Engineer: A tryptophan sits in a loop at this site on lithostathine-1-alpha-like, from Scomber, near a strand rich in aromatic residues. The binder is a 67-residue minibinder.

The target sequence, possibly one domain of the protein, is MHLQSSCYAIFNPDTAGQKTWEEAQENCRAKNSDLVVIVNEDEKTFISDNSWGSSGLTGYWIGLRAENRKWKWFDGGDLTEKSWITQPANNGYCVISVKNQEWKSVWCGTKNGLICKKAALSV

The starting design is MSGEKFSKISIRKKKNGLYKIQALGKDEDGNEVLWVVPPLNEDEYEKVLEKLKEMSDDDVEIKEEEE

The two are predicted to dock like this:
């Protein structure tokens, strides 16, 4: 089975360029993409291996936030791998990917970097 | 429409014949962005590389390595 190849845009802004979760999704949407939805361990590892937090970033927004006390991807899917984040899904909280650590729950209004995903061949 | 402008493209041809590509640049606000593409077969690689070059500076650095 051949999976469609994806492209990931990893943004490492300075402090002034960091965004809230909603601003980050709007940024991705403006570039015909979305905050990343991560569907398996291989994808999670690939993204982690290629992320850099060198500009003072705490982490990168991904497309996961709390809805009805569950971690929900922006596309409506449920988080299936519960071990990727052990913190509870409290409304008003969103998820960042943190280099070499499990994902963290932070208030959606904090400012962070972001990772967008789109199909690689949608050129 | 495109906001990104790449200054460096890194290509690694893997032993299995697939190609890994990364493109480093800045978005329209000057923020650093890294585009990362998982390994592609040759046909996919050629198409993606051509698009990345279109989004790049005239003097973009292209680095090629073989695994």
């Amino acid at each position: 089975m051949h999976l469609q190849s994806s492209c990931y845009a990893i943004f490492n802004p300075d402090t002034a360029g960091q965004k809230t979760w909603e601003e980050a999704q709007e940024n991705c949407r403006a570039k015909n993409s979305d905050l990343v939805v991560i569907v398996n361990e291989d994808e999670k590892t690939f993204i982690s291996d290629n992320s850099w937090g060198s500009s003072g970033l705490t982490g990168y927004w991904i497309g996961l936030r709390a809805e009805n006390r569950k971690w929900k991807w922006f596309d409506g899917g449920d988080l299936t791998e519960k071990s990727w984040i052990t913190q509870p899904a409290n409304n008003g909280y969103c998820v960042i990917s943190v280099k070499n650590q499990e994902w963290k729950s932070v208030w959606c209004g904090t400012k962070n970097g972001l990772i967008c995903k789109k199909a690689a061949l949608s050129v | 429409m495109s906001g990104e402008k790449f200054s460096k493209i890194s290509i690694r041809k893997k032993k299995n014949g697939l190609y890994k590509i990364q493109a480093l640049g800045k978005d329209e606000d000057g923020n650093e962005v890294l585009w990362v593409v998982p390994p592609l077969n040759e046909d996919e690689y050629e198409k993606v590389l051509e698009k990345l070059k279109e989004m790049s500076d005239d003097d973009v650095e292209i680095k090629e390595e073989e695994e």

How do they meet?

Analyst: All structures here are modeled, so every effect on binding is a prediction. The binder's third strand pairs with the target, backbone to backbone: E32 with target N12, L34 with I10, and V36 with Y8. Binder V33 and W35 pack around target A9, while binder V36 and P38 lie against target F46. That tryptophan is the target's W52.

Engineer: What happens with Q to K at position 22, N to R at 31, L to F at 34 and P to M at 38?

Analyst: The variant is predicted to be neutral, so the starting design remains the current lead. M38 adds a backbone hydrogen bond to target S6, and K22 keeps the bond to target N50. R31 reaches more surface but approaches the target's positive K19, which may offset the gains.

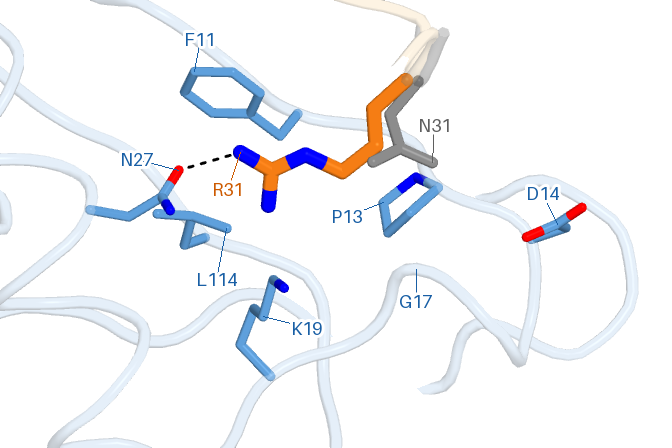
N to R at position 31 near target F11, P13 and K19, with the old side chain gray, the new one orange and target residues blue. Throughout, dashed lines are the polar contacts of just the one model drawn; the text follows the consensus of the predictions, so the two can differ.

Engineer: And D to E at position 27, E to K at 28, V to M at 33 and V to I at 37?

Analyst: These are predicted to weaken binding. E27 forms a salt bridge with target K31, and M33 reaches it too, but binder E32 loses its backbone bond to target N12. Strand pairing may matter more than the additions.

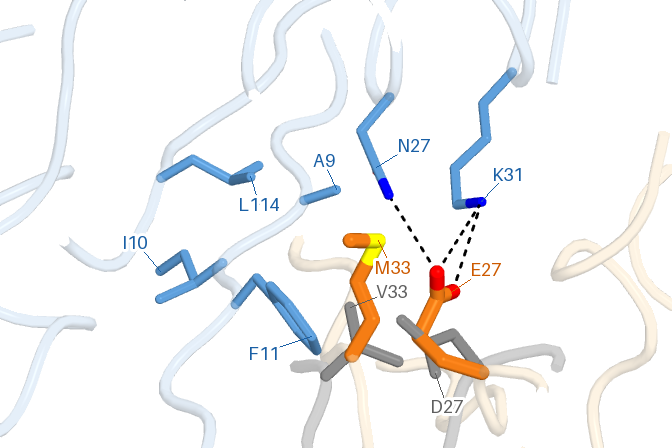
V to M at position 33 and D to E at 27, with target A9, F11 and K31.

Engineer: What about V to W at position 36 with E to F at 44?

Analyst: The pair is predicted to be strongly deleterious, and no reliable bound arrangement emerges. V36 normally fits against target F46 and N50, where tryptophan may be too bulky.

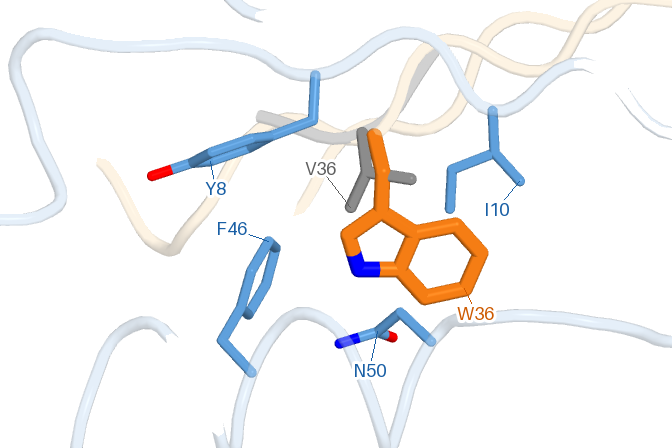
V to W at position 36, with target Y8, F46 and N50.

Engineer: Take E to K at position 4, E to I at 32, V to A at 33 and L to K at 40.

Analyst: Predicted binding weakens sharply. I32 keeps the backbone bond to target N12 but cannot hydrogen-bond through its side chain. The smaller A33 loses target A9, and K4 leaves target K31, plausibly through charge repulsion.

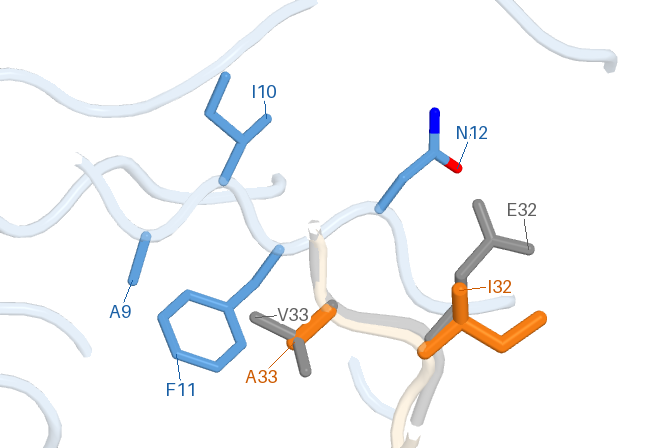
E to I at position 32 and V to A at 33, with target A9, F11 and N12.

Engineer: How about K to Q at position 20, E to Q at 28, L to F at 40 and E to K at 44?

Analyst: That is predicted to be deleterious. Q20 gains a hydrogen bond to target N50, but the binder shifts. In its helix, K44 loses the glutamate's contacts with target H2 and L121, and F40 finds no stable partner.

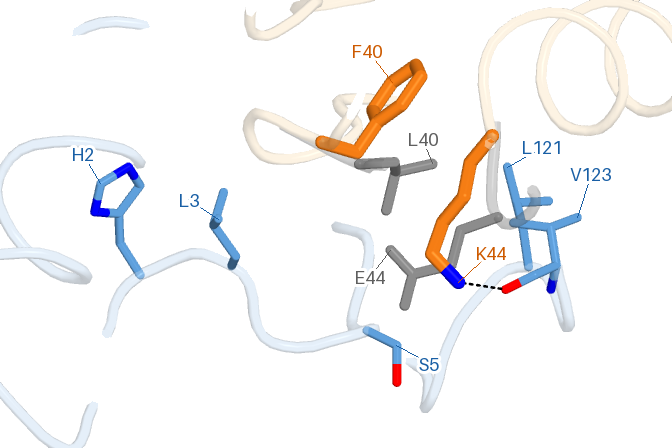
E to K at position 44 and L to F at 40, with target H2, S5 and L121.

Engineer: Suppose we combine D to L at position 27, V to Q at 33, L to F at 34 and K to V at 51.

Analyst: Binding is predicted to weaken greatly, and the binder's placement is too uncertain to assign a cause. Q33 does put a polar group where valine meets the target's nonpolar A9 and F11.

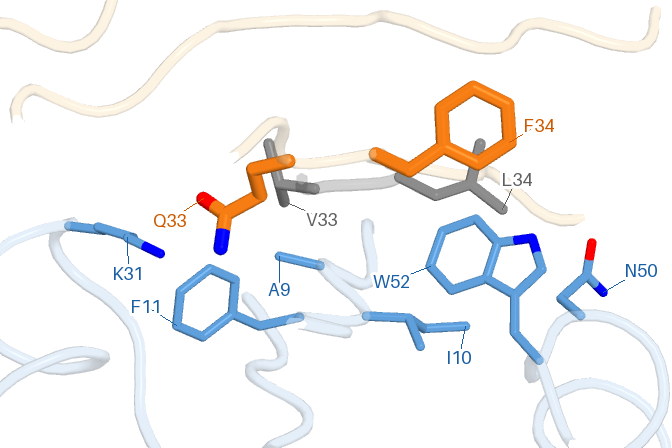
V to Q at position 33 and L to F at 34, with target A9, I10 and F11.

Engineer: What does V to A at both positions 33 and 36 do?

Analyst: It is predicted to be highly deleterious. The backbone bond to target Y8 survives, but A33 loses target A9, A36 loses target N50, and binder W35 loses target A9 and K118. Pairing apparently needs side-chain packing around it.

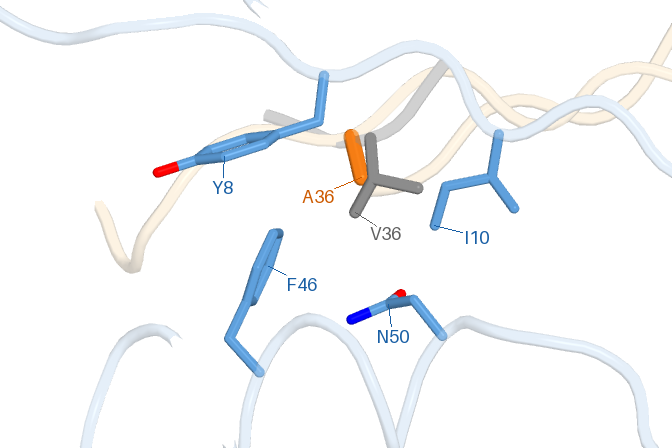
V to A at position 36, with target Y8, F46 and N50.

Engineer: And Q to Y at position 22, E to S at 32, V to L at 36 and K to F at 51?

Analyst: The prediction is much weaker binding. L36 adds contact with target I10, and Y22 still bonds to target N50. However, the short S32 keeps only its backbone bond to target N12, and F51 loses target V123.

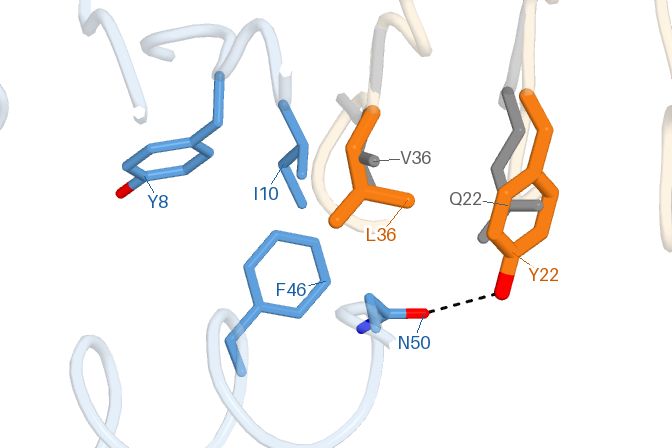
V to L at position 36 and Q to Y at 22, with target I10, F46 and N50.

Engineer: What comes of E to Q at position 32 with E to R at 44?

Analyst: The predicted effect is neutral, leaving the current lead in place. Q32 keeps its backbone bond and trades side-chain contact with target N12 for target W52. R44 loses target H2 and L121, so those contacts seem dispensable.

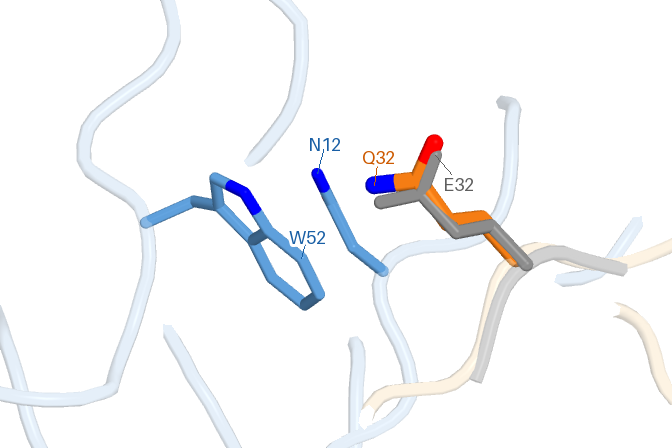
E to Q at position 32, with target N12 and W52.

Engineer: Consider N to Y at position 31, V to F at 33, W to Y at 35 and V to T at 36.

Analyst: This is predicted to weaken binding substantially. The binder shifts, losing backbone bonds to target Y8 and N12. Y35 meets target L121 instead of C7, A9 and K118, and Y31 loses target P13. So many edits along one strand may spoil its fit.

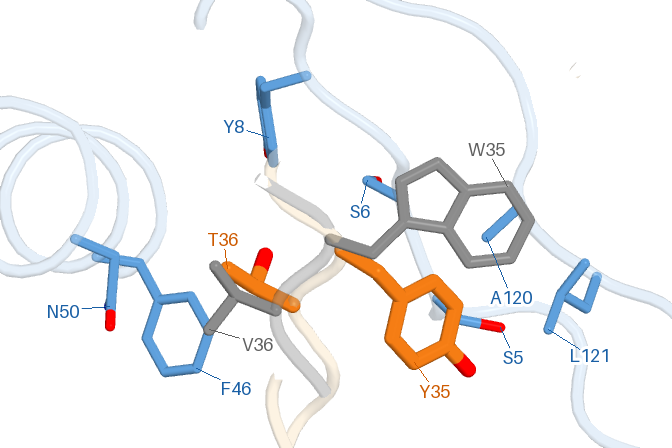
V to T at position 36 and W to Y at 35, with the old binder laid onto the new pose near target Y8, F46 and L121.

Engineer: How do Q to E at position 22, N to L at 31, V to D at 36 and E to Q at 44 fare?

Analyst: They are predicted to be severely deleterious, with no dependable pose. One plausible cause is D36, since burying a charge against target F46 would be costly.

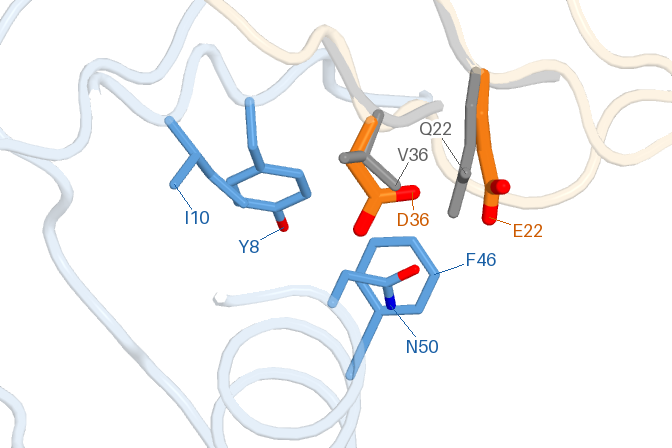
V to D at position 36 and Q to E at 22, laid onto the earlier design's pose near target Y8, F46 and N50.

Engineer: What about Q to D at position 22, E to L at 28, L to M at 34 and K to D at 51?

Analyst: Modeled binding weakens markedly. M34 reaches target W52, but D22 loses the hydrogen bond to target N50 and D51 loses target V123. Aspartate may be too short for either role.

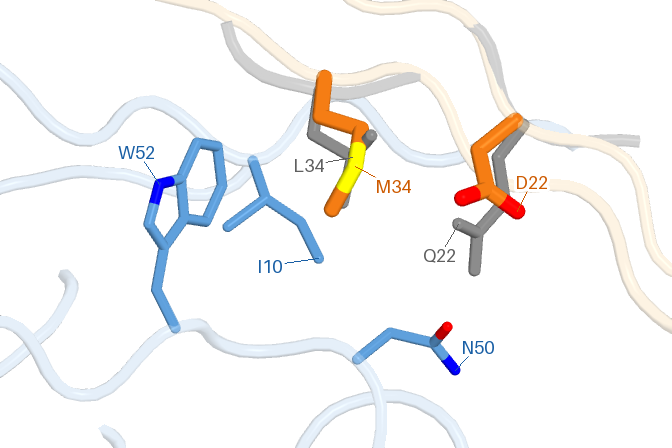
L to M at position 34 and Q to D at 22, with target I10, N50 and W52.

Engineer: Take K to E at position 20, N to W at 31, E to D at 32 and L to K at 34.

Analyst: Together they are predicted to strengthen binding, and this variant becomes the current lead. W31 extends from target P13 across D14, A16 and G17. D32 and K34 keep their backbone bonds and both touch target W52, while K34 also bonds to the backbone of target N50. Lysine suits this spot in principle, with a greasy stem and a polar tip, but no edit is isolated.

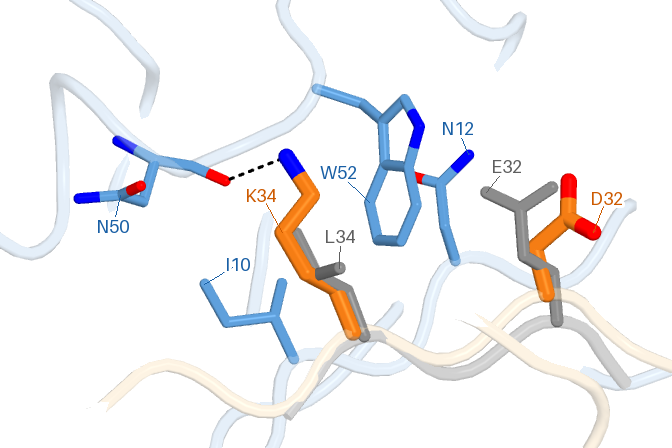
L to K at position 34 and E to D at 32, with target N12, N50 and W52.

Engineer: From there, what do D to V at position 32 and K to L at 34 do?

Analyst: They are predicted to be strongly deleterious. V32 loses the backbone bond to target N12, and L34 still touches target W52 but loses the bond to target N50. The binder shifts, and W31 slips off target D14 and A16. Polar groups may help position this end of the strand.

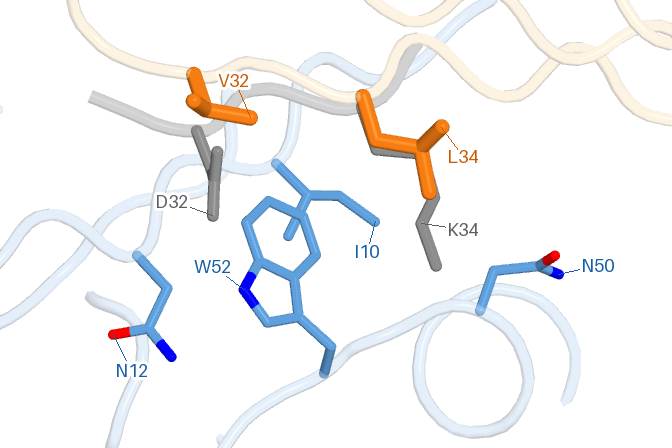
K to L at position 34 and D to V at 32, with target N12, N50 and W52.

Engineer: And M to D at position 1, V to Y at 33, P to F at 38 and K to V at 51?

Analyst: Much weaker binding is predicted, although Y33 regains target A9 and F38 bonds to the backbone of target S6. V51 loses target V123, and binder E28 loses the current lead's salt bridge to target K31. The contacts leave the size of the drop unexplained.

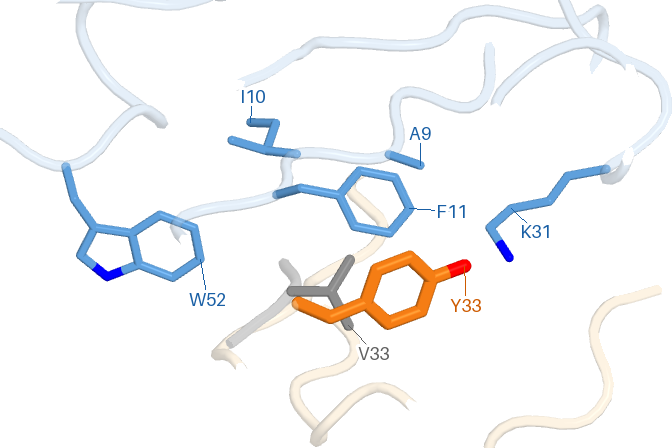
V to Y at position 33, with target A9, F11 and K31.

Engineer: Suppose we make L to R at position 24, E to D at 28, K to R at 34 and E to K at 44.

Analyst: The set is predicted to weaken binding considerably. Despite keeping their charges, D28 loses the salt bridge to target K31 and R34 loses the bond to target N50. Length and shape seem to matter, and K44's bond to target S5 does not compensate.

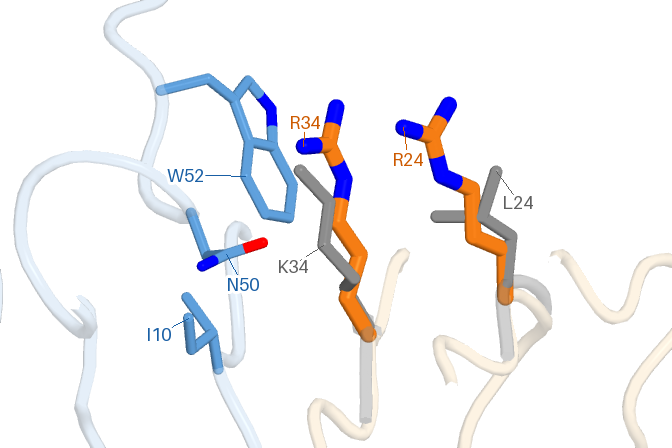
K to R at position 34 and L to R at 24, with target I10, N50 and W52.

Engineer: What happens with Q to K at position 22 and P to T at 38?

Analyst: This pair is predicted to be beneficial and carries forward as the current lead. K22 keeps the bond to target N50. T38 stays against target F46 and, having the backbone NH that proline lacks, pairs with target S6. Binder P39 bonds to target S5, and binder E4 forms a salt bridge with target K31. Longer pairing may help, though similar contacts arise in the neutral variant containing M38.

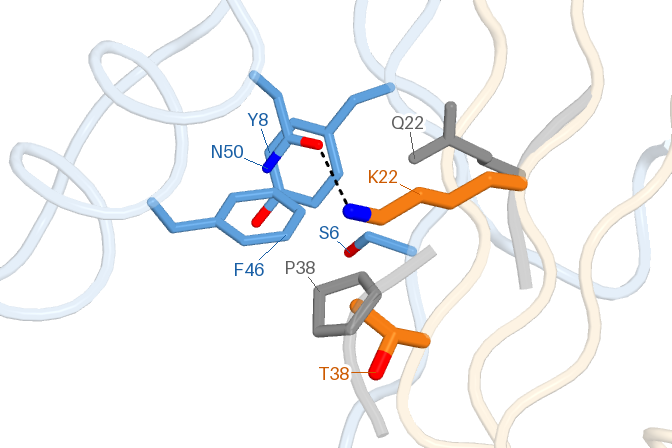
P to T at position 38 and Q to K at 22, with target S6, F46 and N50.

Engineer: How about E to D at position 28, W to Q at 31, W to Y at 35 and V to F at 48?

Analyst: The predicted effect is highly deleterious. Q31 bonds to target D14 but gives up A16 and G17. Y35 loses target V123, which F48 now touches, and both salt bridges to target K31 disappear. Smaller side chains may cover these surfaces less well than tryptophan.

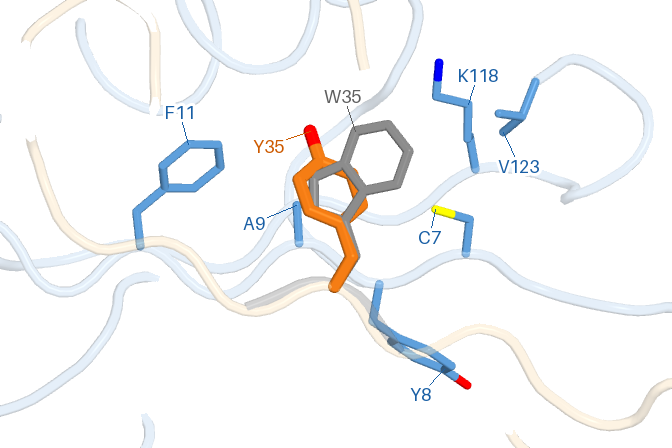
W to Y at position 35, with target C7, A9 and V123.

Engineer: And L to K at position 18 with K to R at 22?

Analyst: These are predicted to be neutral, so the current lead stands. Position 18 has no lasting target contact either way, and R22 preserves the hydrogen bond to target N50.

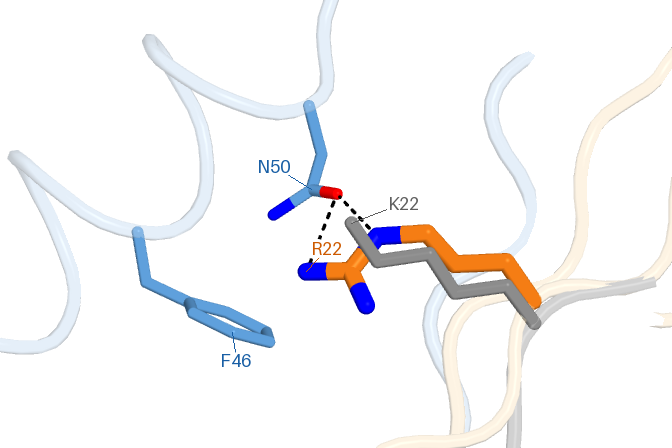
K to R at position 22, with target F46 and N50.

Engineer: Which design is best overall?

Analyst: The one carrying E20, K22, W31, D32, K34 and T38. It is predicted to bind far better than the start, with a confidently modeled interface.

Its sequence is MSGEKFSKISIRKKKNGLYEIKALGKDEDGWDVKWVVTPLNEDEYEKVLEKLKEMSDDDVEIKEEEE

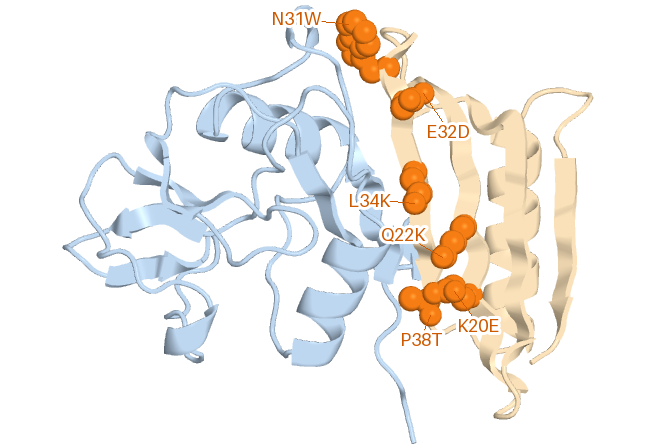
The whole final complex, with the target pale blue, the binder pale orange and side chains that differ from the start as orange spheres.

Engineer: What does this target want from a binder?

Analyst: The predictions favor a strand whose positions 32, 34, 36 and 38 pair with target N12, I10, Y8 and S6. Along it, they favor tryptophans at 31 and 35 for broad packing, compact valines at 33 and 36, aspartate at 32 and lysine at 34 beside target W52, and threonine at 38. Around it, they favor a long hydrogen-bond donor at 22 for target N50, glutamates at 4 and 28 for target K31, and lysine at 51 against target V123.

Because the edits come in groups, individual preferences remain inferences. The predictions argue against resizing the valines at 33 and 36, shrinking either tryptophan, placing an acid at 22 or 36, or making 32 nonpolar, and against added contacts that cost strand pairing.